Scientist: The target is a flavoprotein from Streptomycetaceae: MTRTLYLFCSAAPPVFDVAHVIEDAQSRGWNVCVGLTPAAARWVSESLDGLAALTGNPVRWQYKLPGEPDVWPPADAVLFAPATFNTVNAWALGLTDRFTVGVAAEALGKGVPVVAMPCTNAALAAHPQFEQSLTVLRGAGAELLFGEGGFVPGPAGQDAPPHFPWQTALDAVDRAAAERPA

The starting design is a 73-residue minibinder: MSDDQWGDAFFGRVSTPALVAAARSLLKAYDDGSEEHKRLKRLQKEADENPEKAKEINIEIAKAVVEKYWRGE

Backbone model:
Amino acid sequence: MTRTLYLFCSAAPPVFDVAHVIEDAQSRGWNVCVGLTPAAARWVSESLDGLAALTGNPVRWQYKLPGEPDVWPPADAVLFAPATFNTVNAWALGLTDRFTVGVAAEALGKGVPVVAMPCTNAALAAHPQFEQSLTVLRGAGAELLFGEGGFVPGPAGQDAPPHFPWQTALDAVDRAAAERPA
Amino acid sequence: MSDDQWGDAFFGRVSTPALVAAARSLLKAYDDGSEEHKRLKRLQKEADENPEKAKEINIEIAKAVVEKYWRGE
């Protein structure tokens, strides 16, 4: 009965709110499995045990070795938030050396709903590759919550990133999962 | 140096223990031996010894480290 959400995080400041996001997703009825980019795993290294205890599932940031058992149930949806500039571009180019990117890329091919909320500053978002990457991923079926209705970057050169709308991301996940054919 | 709003947007909802853990993780991840890093380690010790200041100090630590490295991934 419980549906599984893969919550993937890159190394951007919203990752420090992830414990609240897990609790919110659980209150919505999700079994949460947390995956991290290698940099994000370093950013929250002191919290890894707490995150695993909170979800009841191992936190992952590496592919398993051949022959090792699966430790996560199959995903019913994937949320990649925050997704950094580097994450979005690697994912769009099919560069799957990072575990989270590889699983997200495969999820699109499996027809598993995938929602992402990119988090980057306005200067990086203006790079032509970023718009091309968003176009590629949207064309592949991912819902990219960037700009109006998603994350809006702050002005270039500012230290303060704007509000990261976690509720909007989780609402999109719920909607996408409800629309999935049986 | 004036604080910016991103600390309030991202760290203000985080409990003090979780924020301490975040700041420790960031300092460990990016130990470059610099004088700035040493200064932040001293601030961390001050926060550990003064619980009433812990949230404010650890926000400063986390922001300083993130500002240096966030763009690089």

Where do they meet?

Colleague: The binder's second helix lies against target F16 and the stretch from R42 to E46. Binder W6, F10 and W70 gather around target P13, and the binder's tail reaches target T84. All structures and outcomes here are model predictions, so experiments might show something different.

Scientist: Does the first step, R to F at position 24, favour binding or disfavour it?

Colleague: Disfavours it, by prediction, so the start remains our reference, the best design so far. Binder R24 rests against target E46, and phenylalanine gives up a positive charge beside that acid. That may be the cost, though the variant cannot be placed reliably.

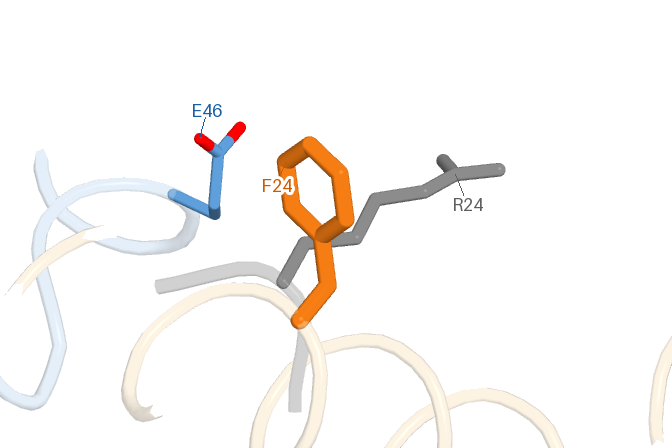
R to F at position 24 beside target E46, with the old side chain gray, the new one orange and target residues blue. In every panel, a dashed line is a polar contact in that particular model; the discussion ignores those that don't recur across predictions.

Scientist: L to W at position 26: good idea or bad idea for binding?

Colleague: Bad idea; predicted binding drops sharply. Binder L26 nestles against target F16 and W43. No dependable arrangement emerges with tryptophan, whose double ring is probably too bulky there.

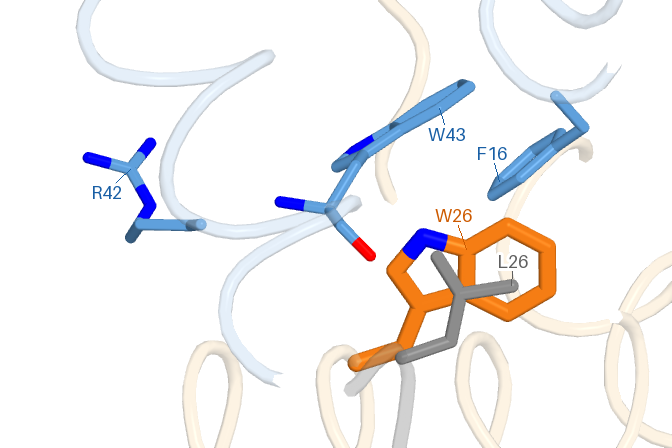
L to W at position 26, with target F16, R42 and W43.

Scientist: E to T at position 73 would impair recognition of the target. True?

Colleague: Not true; modelled recognition stays steady, and the reference keeps E73. The glutamate leans on target T84, while threonine hydrogen-bonds to target T84 and N86 through its backbone, something that needs no particular side chain.

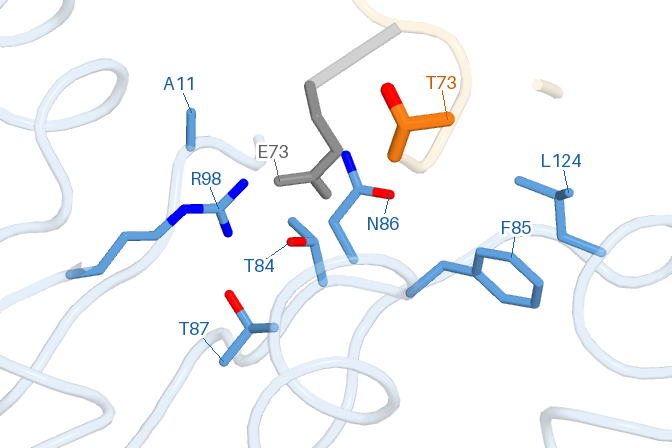
E to T at position 73, with target residues including T84 and N86.

Scientist: Does W to K at position 6 favour binding or disfavour it?

Colleague: Neither, the predictions suggest, so W6 stays. It lies against target P13, D159, A160 and P161 and hydrogen-bonds to the D159 backbone, whereas lysine finds no lasting partner. The contacts don't explain why that loss is tolerated.

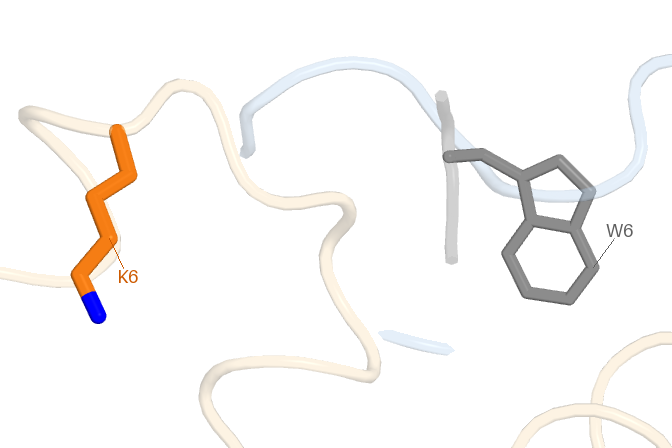
W to K at position 6, with the old binder laid onto the new pose.

Scientist: R to Y at position 13 with A to G at position 29: good idea or bad?

Colleague: Bad; computed binding drops. Binder R13 grazes target D17 and H20, and tyrosine only D17. Glycine trades alanine's packing on target R42 for a backbone hydrogen bond, and the binder shifts. Losing a charge near D17 or loosening the helix could each be responsible.

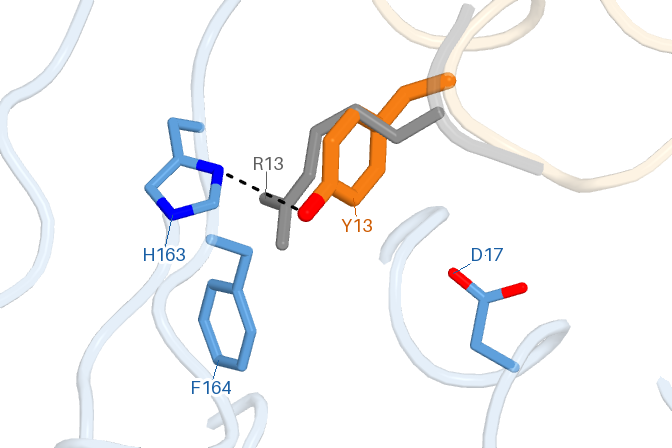
R to Y at position 13 near target D17, H163 and F164, with the old binder laid onto the new pose.

Scientist: A to L at position 21 would impair recognition. True?

Colleague: Not true; predicted recognition is about level, and the reference stands. Both side chains touch target E46, whose charge offers a larger hydrocarbon little. Binder W6 gains some packing, without evident benefit.

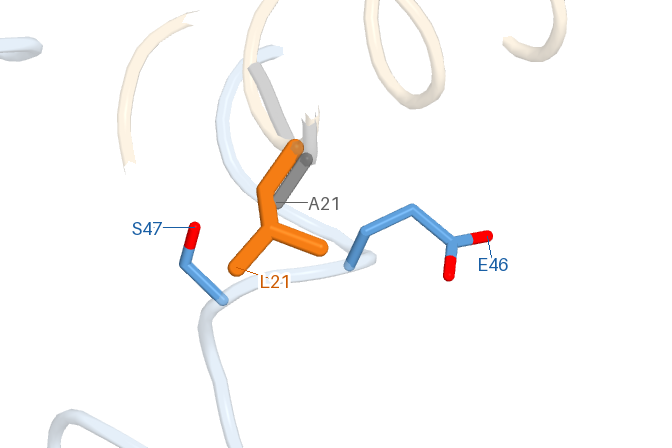
A to L at position 21, with target E46 and S47.

Scientist: Do V to M at position 14 and S to R at position 25 together favour binding or disfavour it?

Colleague: They disfavour it in the model. Methionine, like valine, only brushes target F16. Binder S25 fits against target V44, S45 and E46, hydrogen-bonding to the S45 side chain and the backbone of S45 and E46. Arginine loses those bonds, merely skimming target W43 and E46, and the binder moves. That looks the likelier cause, though this step doesn't isolate it.

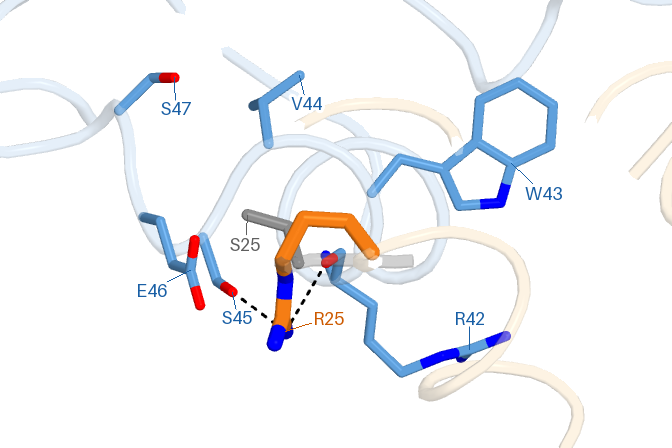
S to R at position 25, with target R42 through S47.

Scientist: How about A to R at position 21 with R to T at position 71: good or bad?

Colleague: Neither, really. Predicted binding holds steady, and neither mutation is kept. Binder R21 touches target E46 as alanine does, without forming a salt bridge. Position 71 swaps a faint contact with target N121 for an equally faint one with L124.

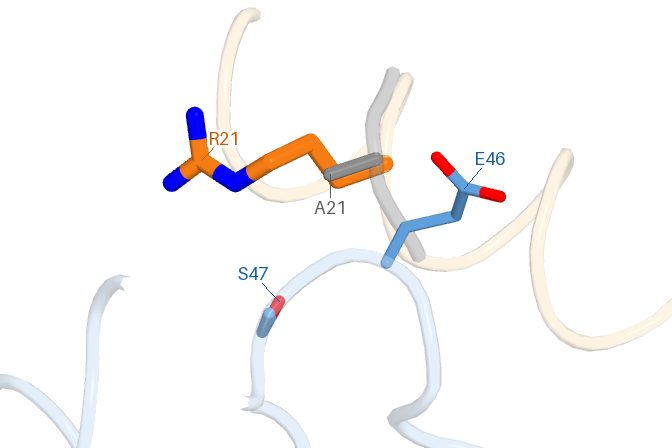
A to R at position 21, with target E46 and S47.

Scientist: V to F at position 14 plus Q to F at position 44 would impair recognition. True?

Colleague: True, predicted recognition suffers badly. Binder V14 sits at the edge of target F16, while binder Q44, in the third helix, has no stable contact with the target. The variant's placement is uncertain, so contacts cannot tell us which mutation is responsible.

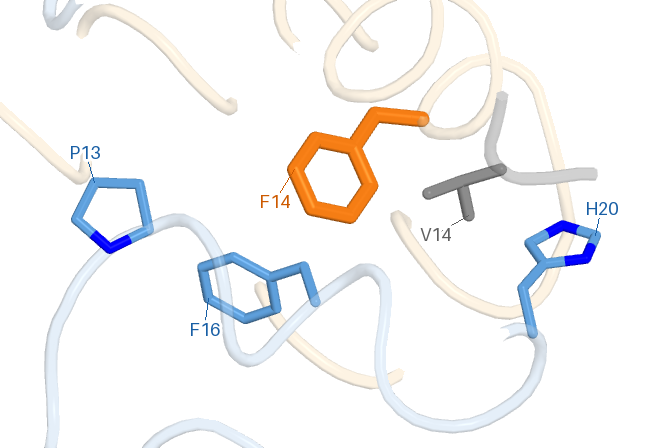
V to F at position 14 near target P13, F16 and H20, with the variant laid onto the earlier pose.

Scientist: Does S to K at position 25 with E to R at position 73 favour binding or disfavour it?

Colleague: Strongly disfavours it, by prediction, leaving no trustworthy bound arrangement. Lysine replaces the small hydroxyl-bearing side chain beside target S45 and E46, and arginine reverses the charge beside target T84. Both variants with a long, positive residue at position 25 lose ground, suggesting a cramped site, but each carries a second mutation.

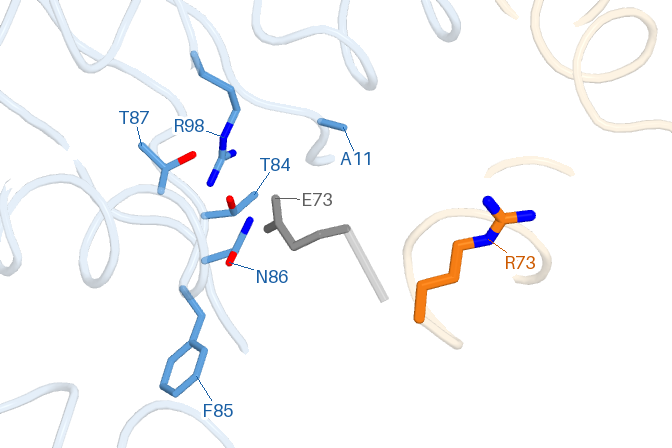
E to R at position 73 near target T84, N86 and R98, with the variant laid onto the earlier pose.

Scientist: V to F at position 14 on its own: good idea or bad?

Colleague: Good idea; predicted affinity rises, and this becomes the reference. Where valine hardly reaches target F16, phenylalanine settles against both F16 and D17, plausibly extending the hydrophobic patch. That points to the mutation at position 44, alone or in combination, as the earlier problem.

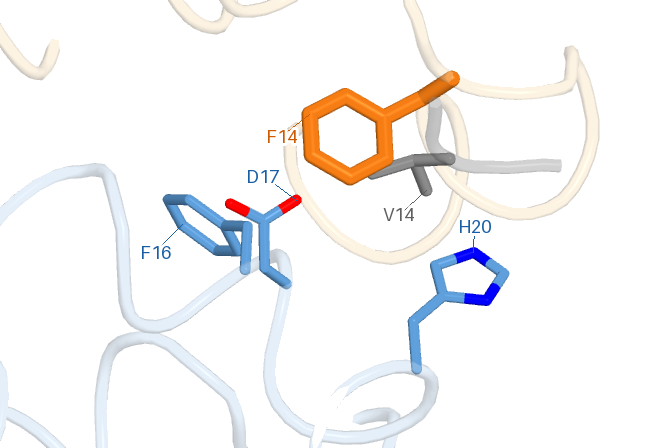
V to F at position 14, with target F16, D17 and H20.

Scientist: Q to D at position 5 with L to R at position 26 would impair recognition. True?

Colleague: True, modelled recognition is severely impaired, and no convincing placement remains. Binder Q5 has no regular partner in the reference, while L26 sits against target F16 and W43. Burying a charge by those rings is the likely trouble, although the aspartate may contribute.

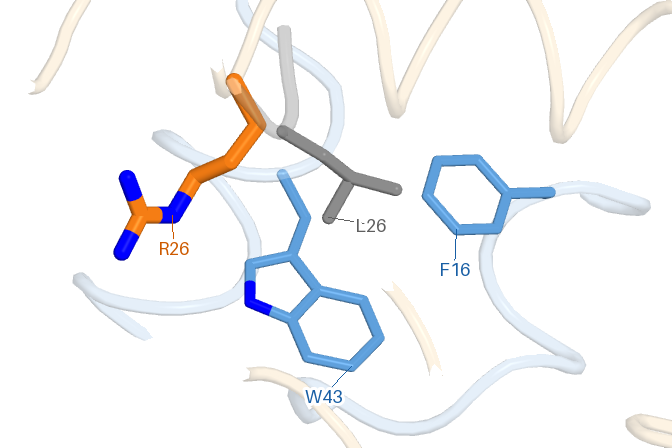
L to R at position 26 near target F16 and W43, with the variant laid onto the earlier pose.

Scientist: Do D to N at position 3 and R to N at position 71 favour binding or disfavour it?

Colleague: They greatly favour it in the predictions, and both join the reference. Binder N3 lightly touches target N121, where aspartate has no steady contact. Position 71 goes from grazing target L124 to hydrogen-bonding with N121 through its own backbone. Elsewhere, binder Q5 meets target P162 and binder W6 exchanges target A160 for P14 and C119, while the tail loses some contacts. Neutral amides may help both ends settle near N121, but neither mutation can take sole credit.

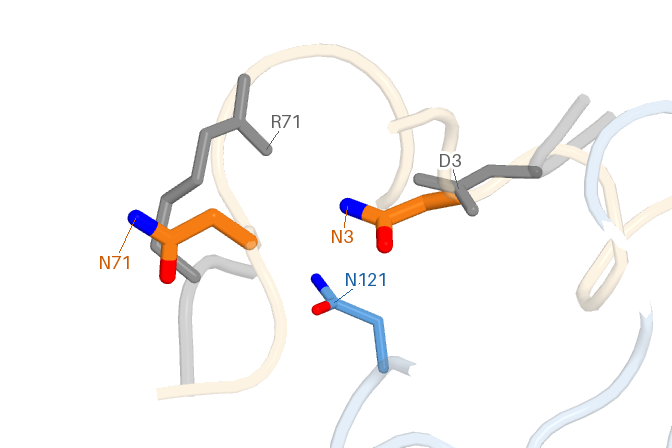
R to N at position 71 and D to N at position 3, with target N121.

Scientist: D to L at position 4 with A to E at position 18: good or bad?

Colleague: Good; expected affinity rises, and the reference takes both. Leucine gives up aspartate's hydrogen bond to the backbone of target G157 and only skims Q158 and D159. Binder E18 hydrogen-bonds to target H20, which alanine doesn't reach. That new bond could explain the gain, though the pair is only judged together.

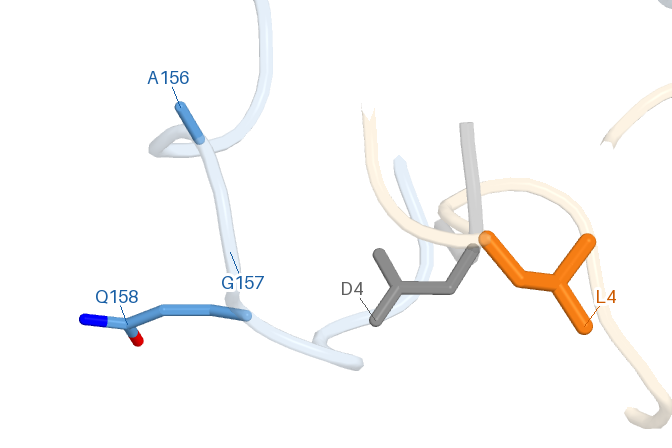
D to L at position 4, with target A156, G157 and Q158.

Scientist: E to N at position 18 with W to M at position 70 would impair recognition. True?

Colleague: True, and the predicted loss is large. The shorter N18 loses the bond to target H20. Binder W70 covers target A12, P13 and W43 and hydrogen-bonds to the A11 backbone; methionine retains only P13. The tail also loses backbone bonds to target N121, T120 and T84, so the tryptophan may anchor it, though both mutations could matter.

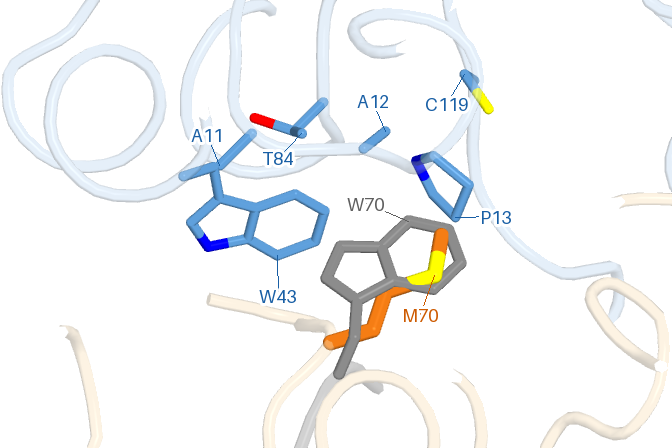
W to M at position 70, with target residues including A11, A12, P13 and W43.

Scientist: Does A to E at position 21 favour binding or disfavour it?

Colleague: Neither, it seems from the model, so A21 stays. Alanine just brushes target E46 and S47; glutamate rests on E46 and hydrogen-bonds to S47. Repulsion between the acids might offset that bond, or the position may simply be tolerant, as leucine and arginine also suggest.

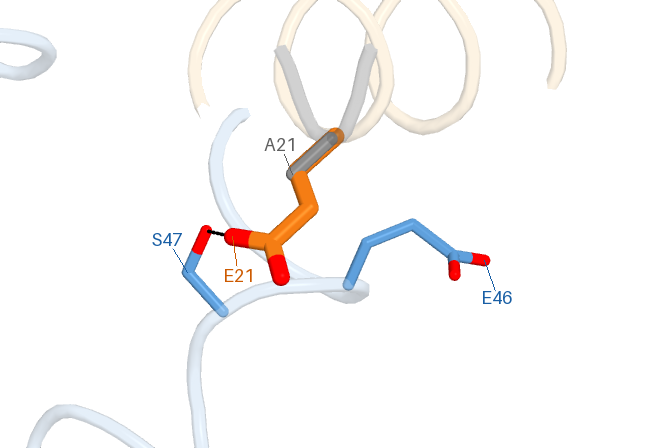
A to E at position 21, with target E46 and S47.

Scientist: Q to F at position 5 with E to D at position 73: good or bad?

Colleague: Neither, really; computed binding holds steady, and the reference is unchanged. Phenylalanine keeps glutamine's contact with target P162 and adds F151 and G154. Aspartate keeps the backbone bond to target T84 but loses glutamate's contacts with N86. The effects may cancel, or both may be small.

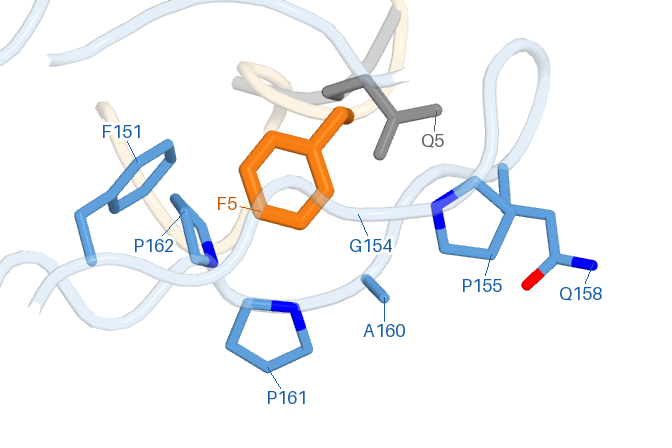
Q to F at position 5, with target residues including F151, G154 and P162.

Scientist: Which design is best overall?

Colleague: The one carrying N3, L4, F14, E18 and N71, predicted to bind far better than the start: MSNLQWGDAFFGRFSTPELVAAARSLLKAYDDGSEEHKRLKRLQKEADENPEKAKEINIEIAKAVVEKYWNGE

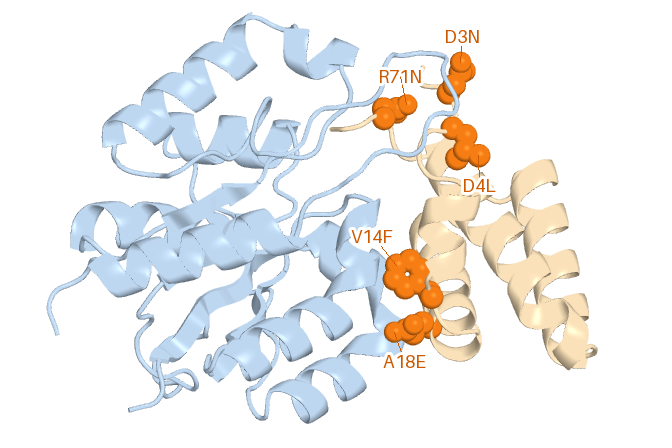
The whole final complex, with the target pale blue, the binder pale orange and side chains that differ from the start as orange spheres.

Scientist: So what does this target want from a binder?

Colleague: The predictions favour well-fitted hydrophobic side chains around target P13, F16 and W43: phenylalanine at binder position 14, leucine at 26 and probably tryptophan at 70. Beside target S45 and E46, they favour arginine at 24 and, apparently, a small hydrogen-bonding serine at 25. Asparagines at 3 and 71, near target N121, are supported as a pair, as is leucine at 4 with a glutamate at 18 that reaches target H20.

Binder positions 21 and 73 tolerate some change, and position 6 accepts lysine, so contacts alone are a poor guide. Avoid phenylalanine at 24 and extra bulk at 26. Paired mutations also argue, less firmly, against charge at 26, long positive side chains at 25, phenylalanine at 44, and tyrosine at 13 with glycine at 29.